Researcher: The target is a TetR family transcriptional regulator from Actinomycetes.

Target sequence: MPWDTARTRERLLEAGSRQFAATGFAGTSVADIGRDSGVNKERLYAYFGSKREFFDHVLAYRLDGLLDDLDVPGTGPEAVGAWAGLLWDRYVADPDIARLLAWEGLELDGPAAAAHRTSACAEVTRRLQDVLPTADEQAARHLLLSVITLVTGAWTLSGLAALVTPADDRNDRRAATVRHAVVLARAVQTP

Starting binder: MSSKEEFYRLLAELGEKNPDDARGWLGVVEELKGEGIDEEEIYETLTDPLRKFLRDEEEEDAARR

Here is the predicted structure of the unmutated complex.
Amino acid sequence: MPWDTARTRERLLEAGSRQFAATGFAGTSVADIGRDSGVNKERLYAYFGSKREFFDHVLAYRLDGLLDDLDVPGTGPEAVGAWAGLLWDRYVADPDIARLLAWEGLELDGPAAAAHRTSACAEVTRRLQDVLPTADEQAARHLLLSVITLVTGAWTLSGLAALVTPADDRNDRRAATVRHAVVLARAVQTP
Amino acid sequence: MSSKEEFYRLLAELGEKNPDDARGWLGVVEELKGEGIDEEEIYETLTDPLRKFLRDEEEEDAARR
Repeated sequence: MPWDTARTRERLLEAGSRQFAATGFAGTSVADIGRDSGVNKERLYAYFGSKREFFDHVLAYRLDGLLDDLDVPGTGPEAVGAWAGLLWDRYVADPDIARLLAWEGLELDGPAAAAHRTSACAEVTRRLQDVLPTADEQAARHLLLSVITLVTGAWTLSGLAALVTPADDRNDRRAATVRHAVVLARAVQTP
Repeated sequence: MSSKEEFYRLLAELGEKNPDDARGWLGVVEELKGEGIDEEEIYETLTDPLRKFLRDEEEEDAARR
């Protein structure tokens, strides 16, 4: 394909990211994506084949590499807390990622870009074992899932957060989340 | 049936329901020609996407009822 196609493809993917993050697959029309991107909706089909295939590509485009650059700094349980803070800060910088994760869970039967994301999860698991040397692999996998869930929930359960901690701002919730990730990491070390 | 014949058959079907959308697909064909892509390759590439577009439009119409 000509090079100009790659630029048009990116404009569509960026518009799809915004639209699907806001309203999901079922709530987003191809016309909405066309208006947002400035690209004819017919080109969306020409490049991606269908709305469903385009949604899968948007998920892959935004969720691929989510964990790749999140390094587990330091050692011990405090390192796990620091890692939770880094993930939190990533969602602050790009809150659509958390929303797309929620929509993926609600609207797809399985994860987009599964092969690459499985490799990224395995890498973080190994790093968690390096910083928590008494944790076996299964314990590290559960910890990884627990910390991701804890951090992500601040965005996907924001209404509930407002009811439970109405006085908290984002920094209050970050600090609590980091502390709780440390507690979880300590629990993994006790077996 | 050639890819061009099938493309225009689907386009005519679309045009009966949605003339603006049919013009949009013709616009894509012209853009690809302007990029230097061989005409036969254009129709071979676009026929399945157009078929899916038409199905998705039919499903959206049914859902609105």

Modeller: All structures and binding effects here are predicted, not measured.

Researcher: The first candidate is D21→E/E31→M/K52→H/F53→Y. In binder helix 2, D21 and E31 form salt bridges with target K41 and R43, respectively. In helix 3, K52 pairs with target E53, and F53 lies against target K41 and Y45. What happens?

Modeller: Predicted binding stays about level, so the starting binder remains the working design. E21 keeps its bridge, M31 and H52 lose theirs, and Y53 adds a hydrogen bond to target E42. Gains and losses may cancel.

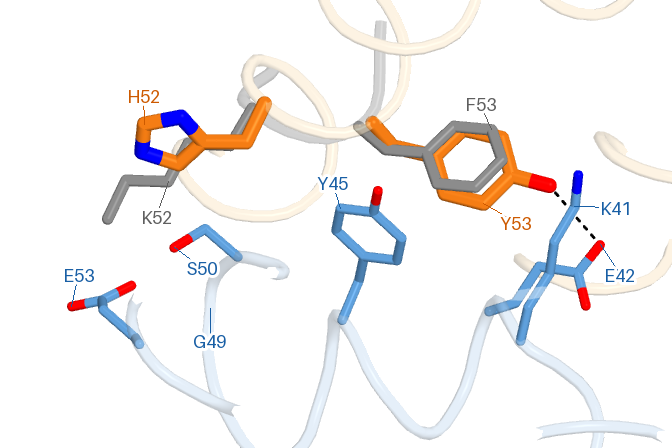
F53→Y and K52→H near target K41, E42, Y45 and E53, with old side chains gray, new ones orange and target residues blue. Each close-up shows one of several predicted models, with close polar atoms joined by dashes; only those that persist from model to model count as bonds in the text.

Researcher: What about E31→A/E35→A/P49→L/E57→Y? E31 and E35, on helix 2, both pair with target R43. On helix 3, P49 rests on target Y45 and E57 grazes target K41.

Modeller: That underperforms in silico, with no reliable bound arrangement. Removing both acidic partners of target R43 could contribute, but no swap is isolated.

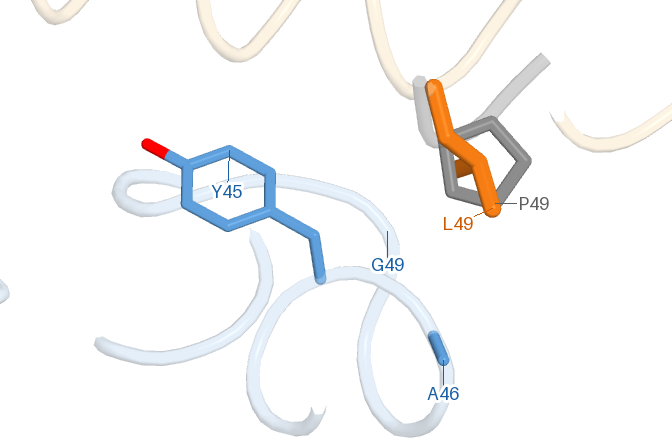
P49→L beside target Y45, A46 and G49.

Researcher: And E31→N alone? The glutamate lies along target R43 as well as pairing with its charge.

Modeller: It is predicted to bind more weakly, and its placement is uncertain. Asparagine is shorter and neutral. Since methionine was tolerated here alongside other swaps, lost reach may matter as well as lost charge.

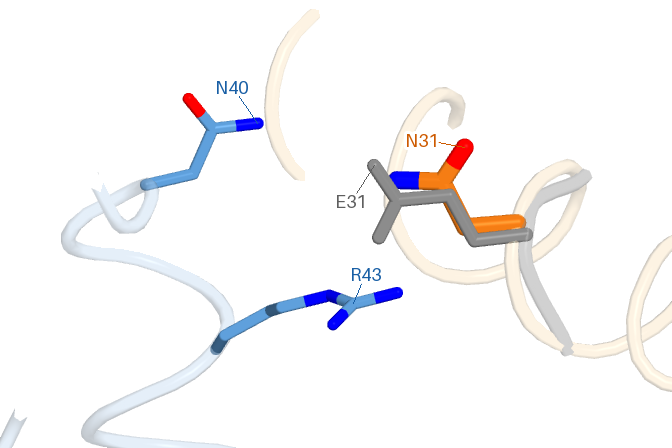
E31→N near target N40 and R43.

Researcher: How does K52→R fare, given that lysine touches target S50 and bridges to target E53?

Modeller: The prediction is essentially unchanged, and the swap is not kept. Arginine leans on target Y45 instead, while binder P49 loses that ring. The bridge to target E53 seems dispensable.

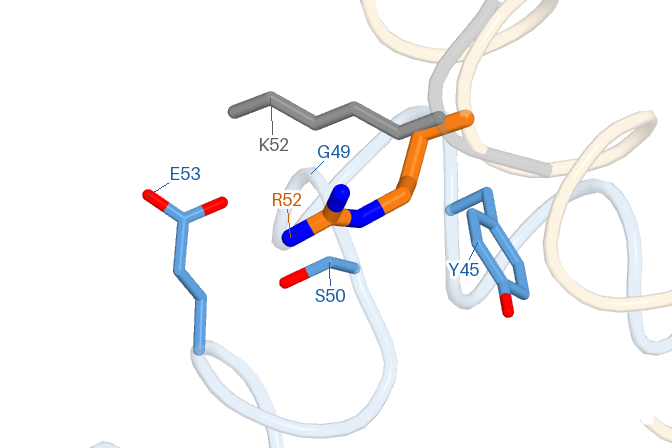
K52→R among target Y45, G49, S50 and E53.

Researcher: D38→S changes a binder loop residue with no lasting target contact. What follows?

Modeller: It performs about equally in silico, so the working design stands. Serine makes no steady contact either, probably because this position lies outside the interface.

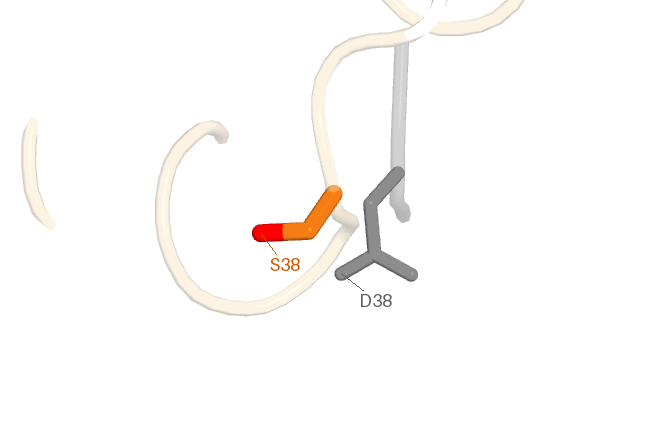
D38→S, with no target residue close enough to draw.

Researcher: Next is V28→F, in helix 2, where valine sits against target E42 and R43.

Modeller: This is predicted to bind far more tightly and becomes the working design. Phenylalanine keeps both neighbours and also reaches target W3 and A46. The large ring probably buries nonpolar surface that valine cannot cover, outweighing some packing lost by binder E31 and L46.

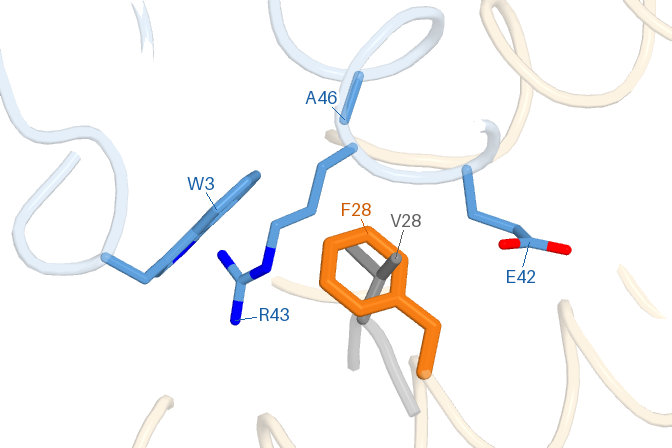
V28→F with target W3, E42, R43 and A46.

Researcher: Consider F28→Q/L32→A/E35→L/K52→A. F28 covers that patch, its helix 2 neighbour L32 touches target W3, and E35 and K52 pair with target R43 and E53.

Modeller: It underperforms by a wide margin in silico. Q28 hydrogen-bonds to the backbone of target E42 but leaves target W3 and A46. A32 and L35 touch that tryptophan, and both salt bridges disappear. Losing the aromatic ring is a plausible cause, though the swaps cannot be separated.

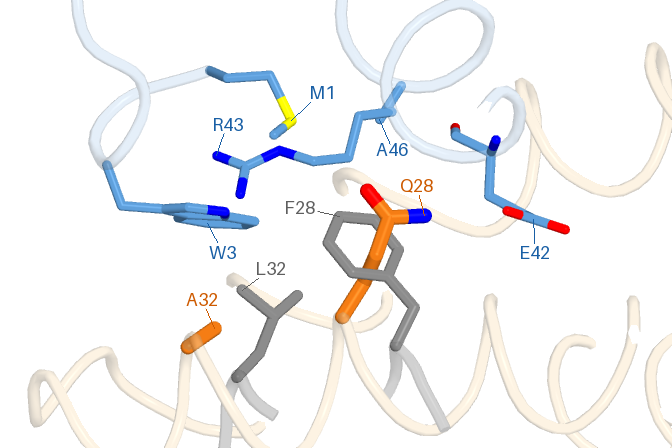
F28→Q and L32→A near target W3, E42, R43 and A46.

Researcher: What of L32→M/E35→D/K52→L/D56→Y? L32 meets target W3, E35 meets target R43, and K52 spans target Y45, G49, S50 and E53. D56, in helix 3, hydrogen-bonds to target Y45 and the backbone of target K51.

Modeller: Predicted binding is much weaker, and no dependable complex emerges. Bulky tyrosine might disrupt the aspartate's hydrogen bonds, but there are no trustworthy contacts to confirm that.

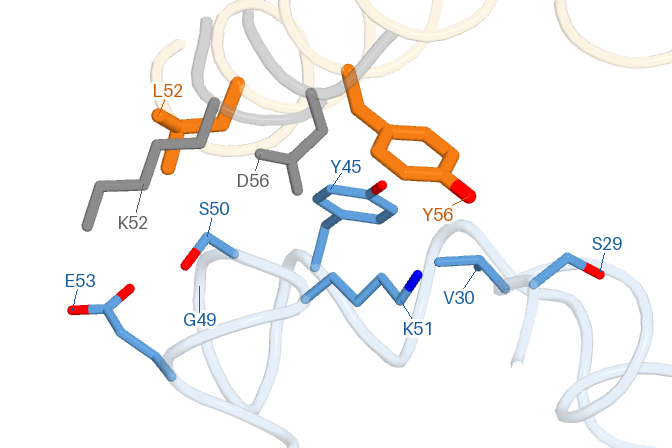
D56→Y and K52→L near target Y45, S50, K51 and E53.

Researcher: Suppose the only swap is D56→E, at that same link to target Y45 and K51?

Modeller: The candidate is expected to bind far more weakly. Glutamate retains both hydrogen bonds and adds packing against target S50 and K51, while binder K52 loses target G49. These contacts do not explain so large a drop; perhaps the extra methylene strains the fit.

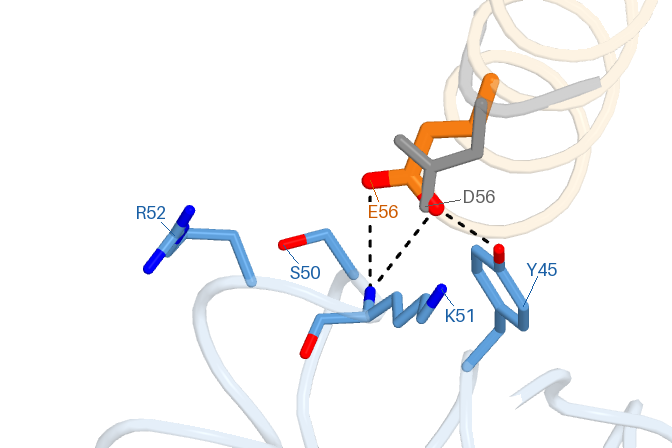
D56→E beside target Y45, S50, K51 and R52.

Researcher: Then D21→N/G24→A/F28→V/E60→A? D21 pairs with target K41, and F28 covers target W3, E42, R43 and A46. G24 in helix 2 and E60 in helix 3 just brush target E42 and K51, respectively.

Modeller: In silico it underperforms heavily, without a well-defined binding position. Returning to valine undoes the earlier gain, which likely accounts for part of the fall.

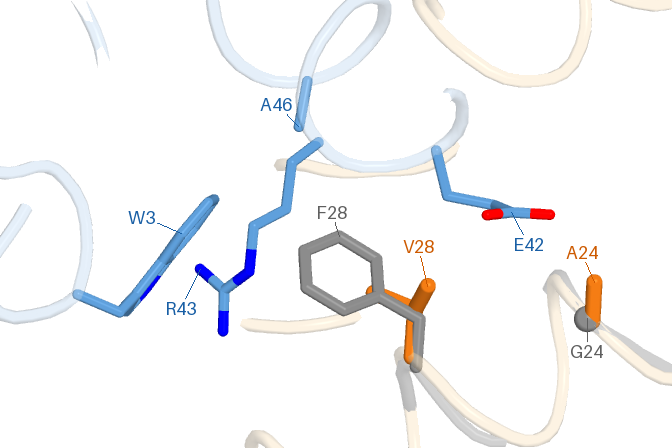
F28→V and G24→A, laid onto the earlier design's pose, with target W3, E42, R43 and A46.

Researcher: How about W25→N/T45→F/L46→S/K52→P? W25, in helix 2, rests on target E42 and Y45. In helix 3, T45 touches target M1 and W3, L46 skims target W3 and A46, and K52 contacts target Y45, G49, S50 and E53.

Modeller: It is predicted to bind much more weakly and cannot be placed with confidence. Removing tryptophan sacrifices a broad packing surface, and proline can distort a helix; either could contribute.

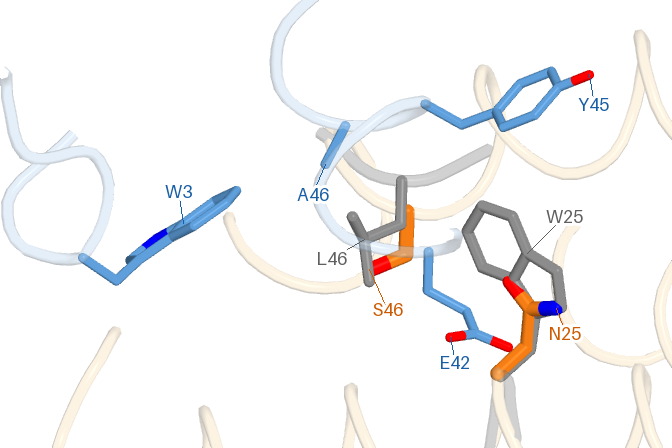
W25→N and L46→S, laid onto the earlier design's pose, with target W3, E42, Y45 and A46.

Researcher: What does K52→N do by itself, replacing that same lysine and its bridge to target E53?

Modeller: It outperforms the working design in silico and is carried forward. Asparagine gives up the bridge, stays against target Y45, G49 and S50, and hydrogen-bonds to that glycine's backbone. A short amide seems well matched to the backbone of this target loop.

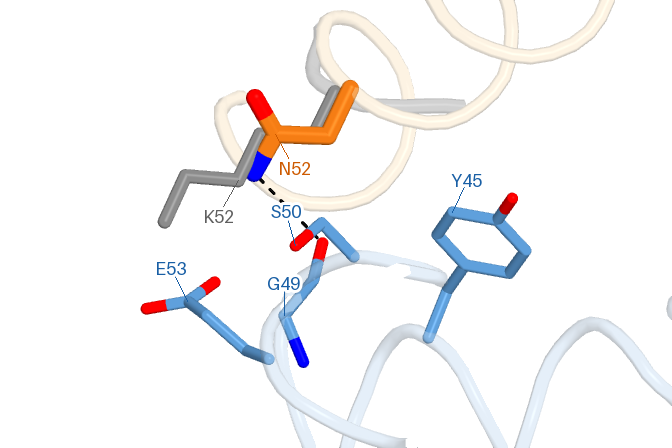
K52→N with target Y45, G49, S50 and E53.

Researcher: Now G24→A/E35→I/P49→L/E60→N. G24 grazes target E42, P49 sits on target Y45 and A46, and E35 and E60 currently pair with target R43 and K51.

Modeller: Modelled binding becomes far weaker. A24 still makes only glancing contact, I35 meets target P2, L49 additionally reaches target G49, and N60 skims target S29. The added packing may fail to make up for the lost salt bridges.

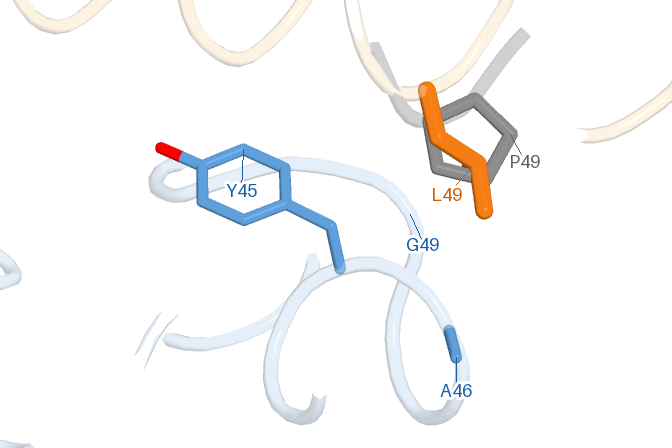
P49→L near target Y45, A46 and G49.

Researcher: And L32→M alone, where leucine lies against target W3?

Modeller: It roughly ties in silico, so leucine stays. Methionine touches the same tryptophan, and binder E35 gains contacts with target P2 and W3 without evident benefit. Either hydrophobic side chain seems adequate.

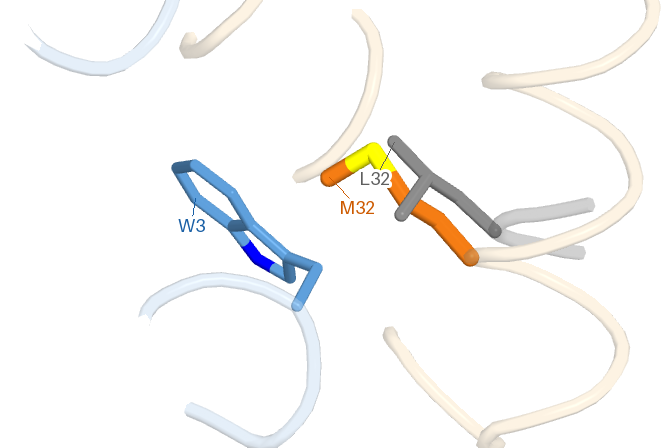
L32→M beside target W3.

Researcher: What comes of D21→S/G24→I/T45→I/E60→G? D21 and E60 bridge to target K41 and K51, G24 brushes target E42, and binder T45 now has no steady partner.

Modeller: This candidate is predicted to bind more tightly and becomes the working design. The binder shifts: S21 hydrogen-bonds to target E42, I24 packs against that same glutamate, I45 grazes target W3, and G60 has no lasting contact. Binder W25 gains target A46, and binder E31 and L46 gain target W3, while D56 loses its backbone bond to target K51. Replacing a nearby acid and adding packing around target E42 may help, but no single swap can take the credit.

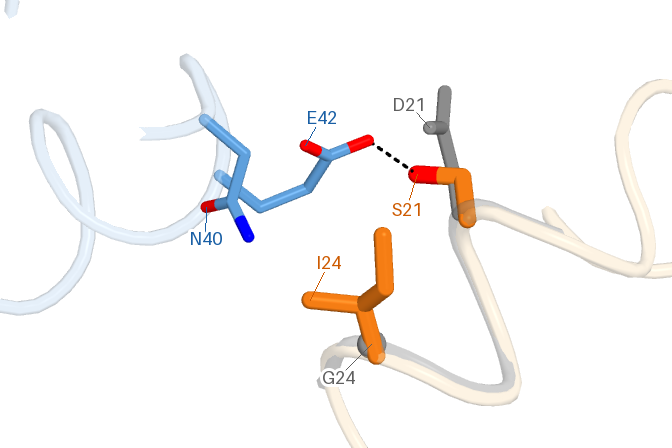
D21→S and G24→I near target N40 and E42, with the old binder laid onto the new pose.

Researcher: Which design is best overall?

Modeller: That one, which carries D21→S/G24→I/V28→F/T45→I/K52→N/E60→G. Its modelled interface is confident, and it is predicted to bind far more tightly than the starting binder.

Final sequence: MSSKEEFYRLLAELGEKNPDSARIWLGFVEELKGEGIDEEEIYEILTDPLRNFLRDEEEGDAARR

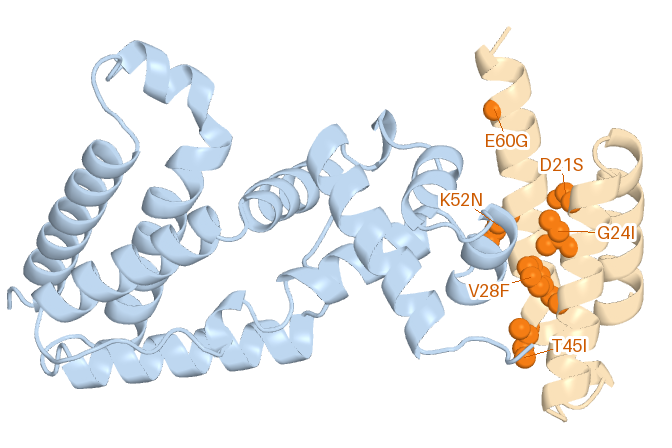
The whole final complex, with the target pale blue, the binder pale orange and side chains that differ from the start as orange spheres.

Researcher: What does this target want from a binder?

Modeller: On binder helix 2, the predictions favor a large aromatic residue at 28, spanning target W3, E42, R43 and A46. Around it, W25 covers target E42, Y45 and A46, leucine or methionine at 32 meets target W3, and glutamate at 31 pairs with target R43. Serine at 21 and isoleucine at 24 appear to suit target E42, though they are supported only as part of a group.

On helix 3, they favor a short amide at 52 for the backbone of target G49, and aspartate at 56 for target Y45. Binder F53 also packs against that tyrosine, and E57 pairs with target K41.

They disfavor valine at 28, asparagine at 31 and even the conservative glutamate at 56. Every candidate replacing binder W25, E35 or P49 also underperforms in silico, although always with other swaps. Extra contacts alone do not ensure tighter predicted binding, so side-chain length and shape deserve as much attention as charge.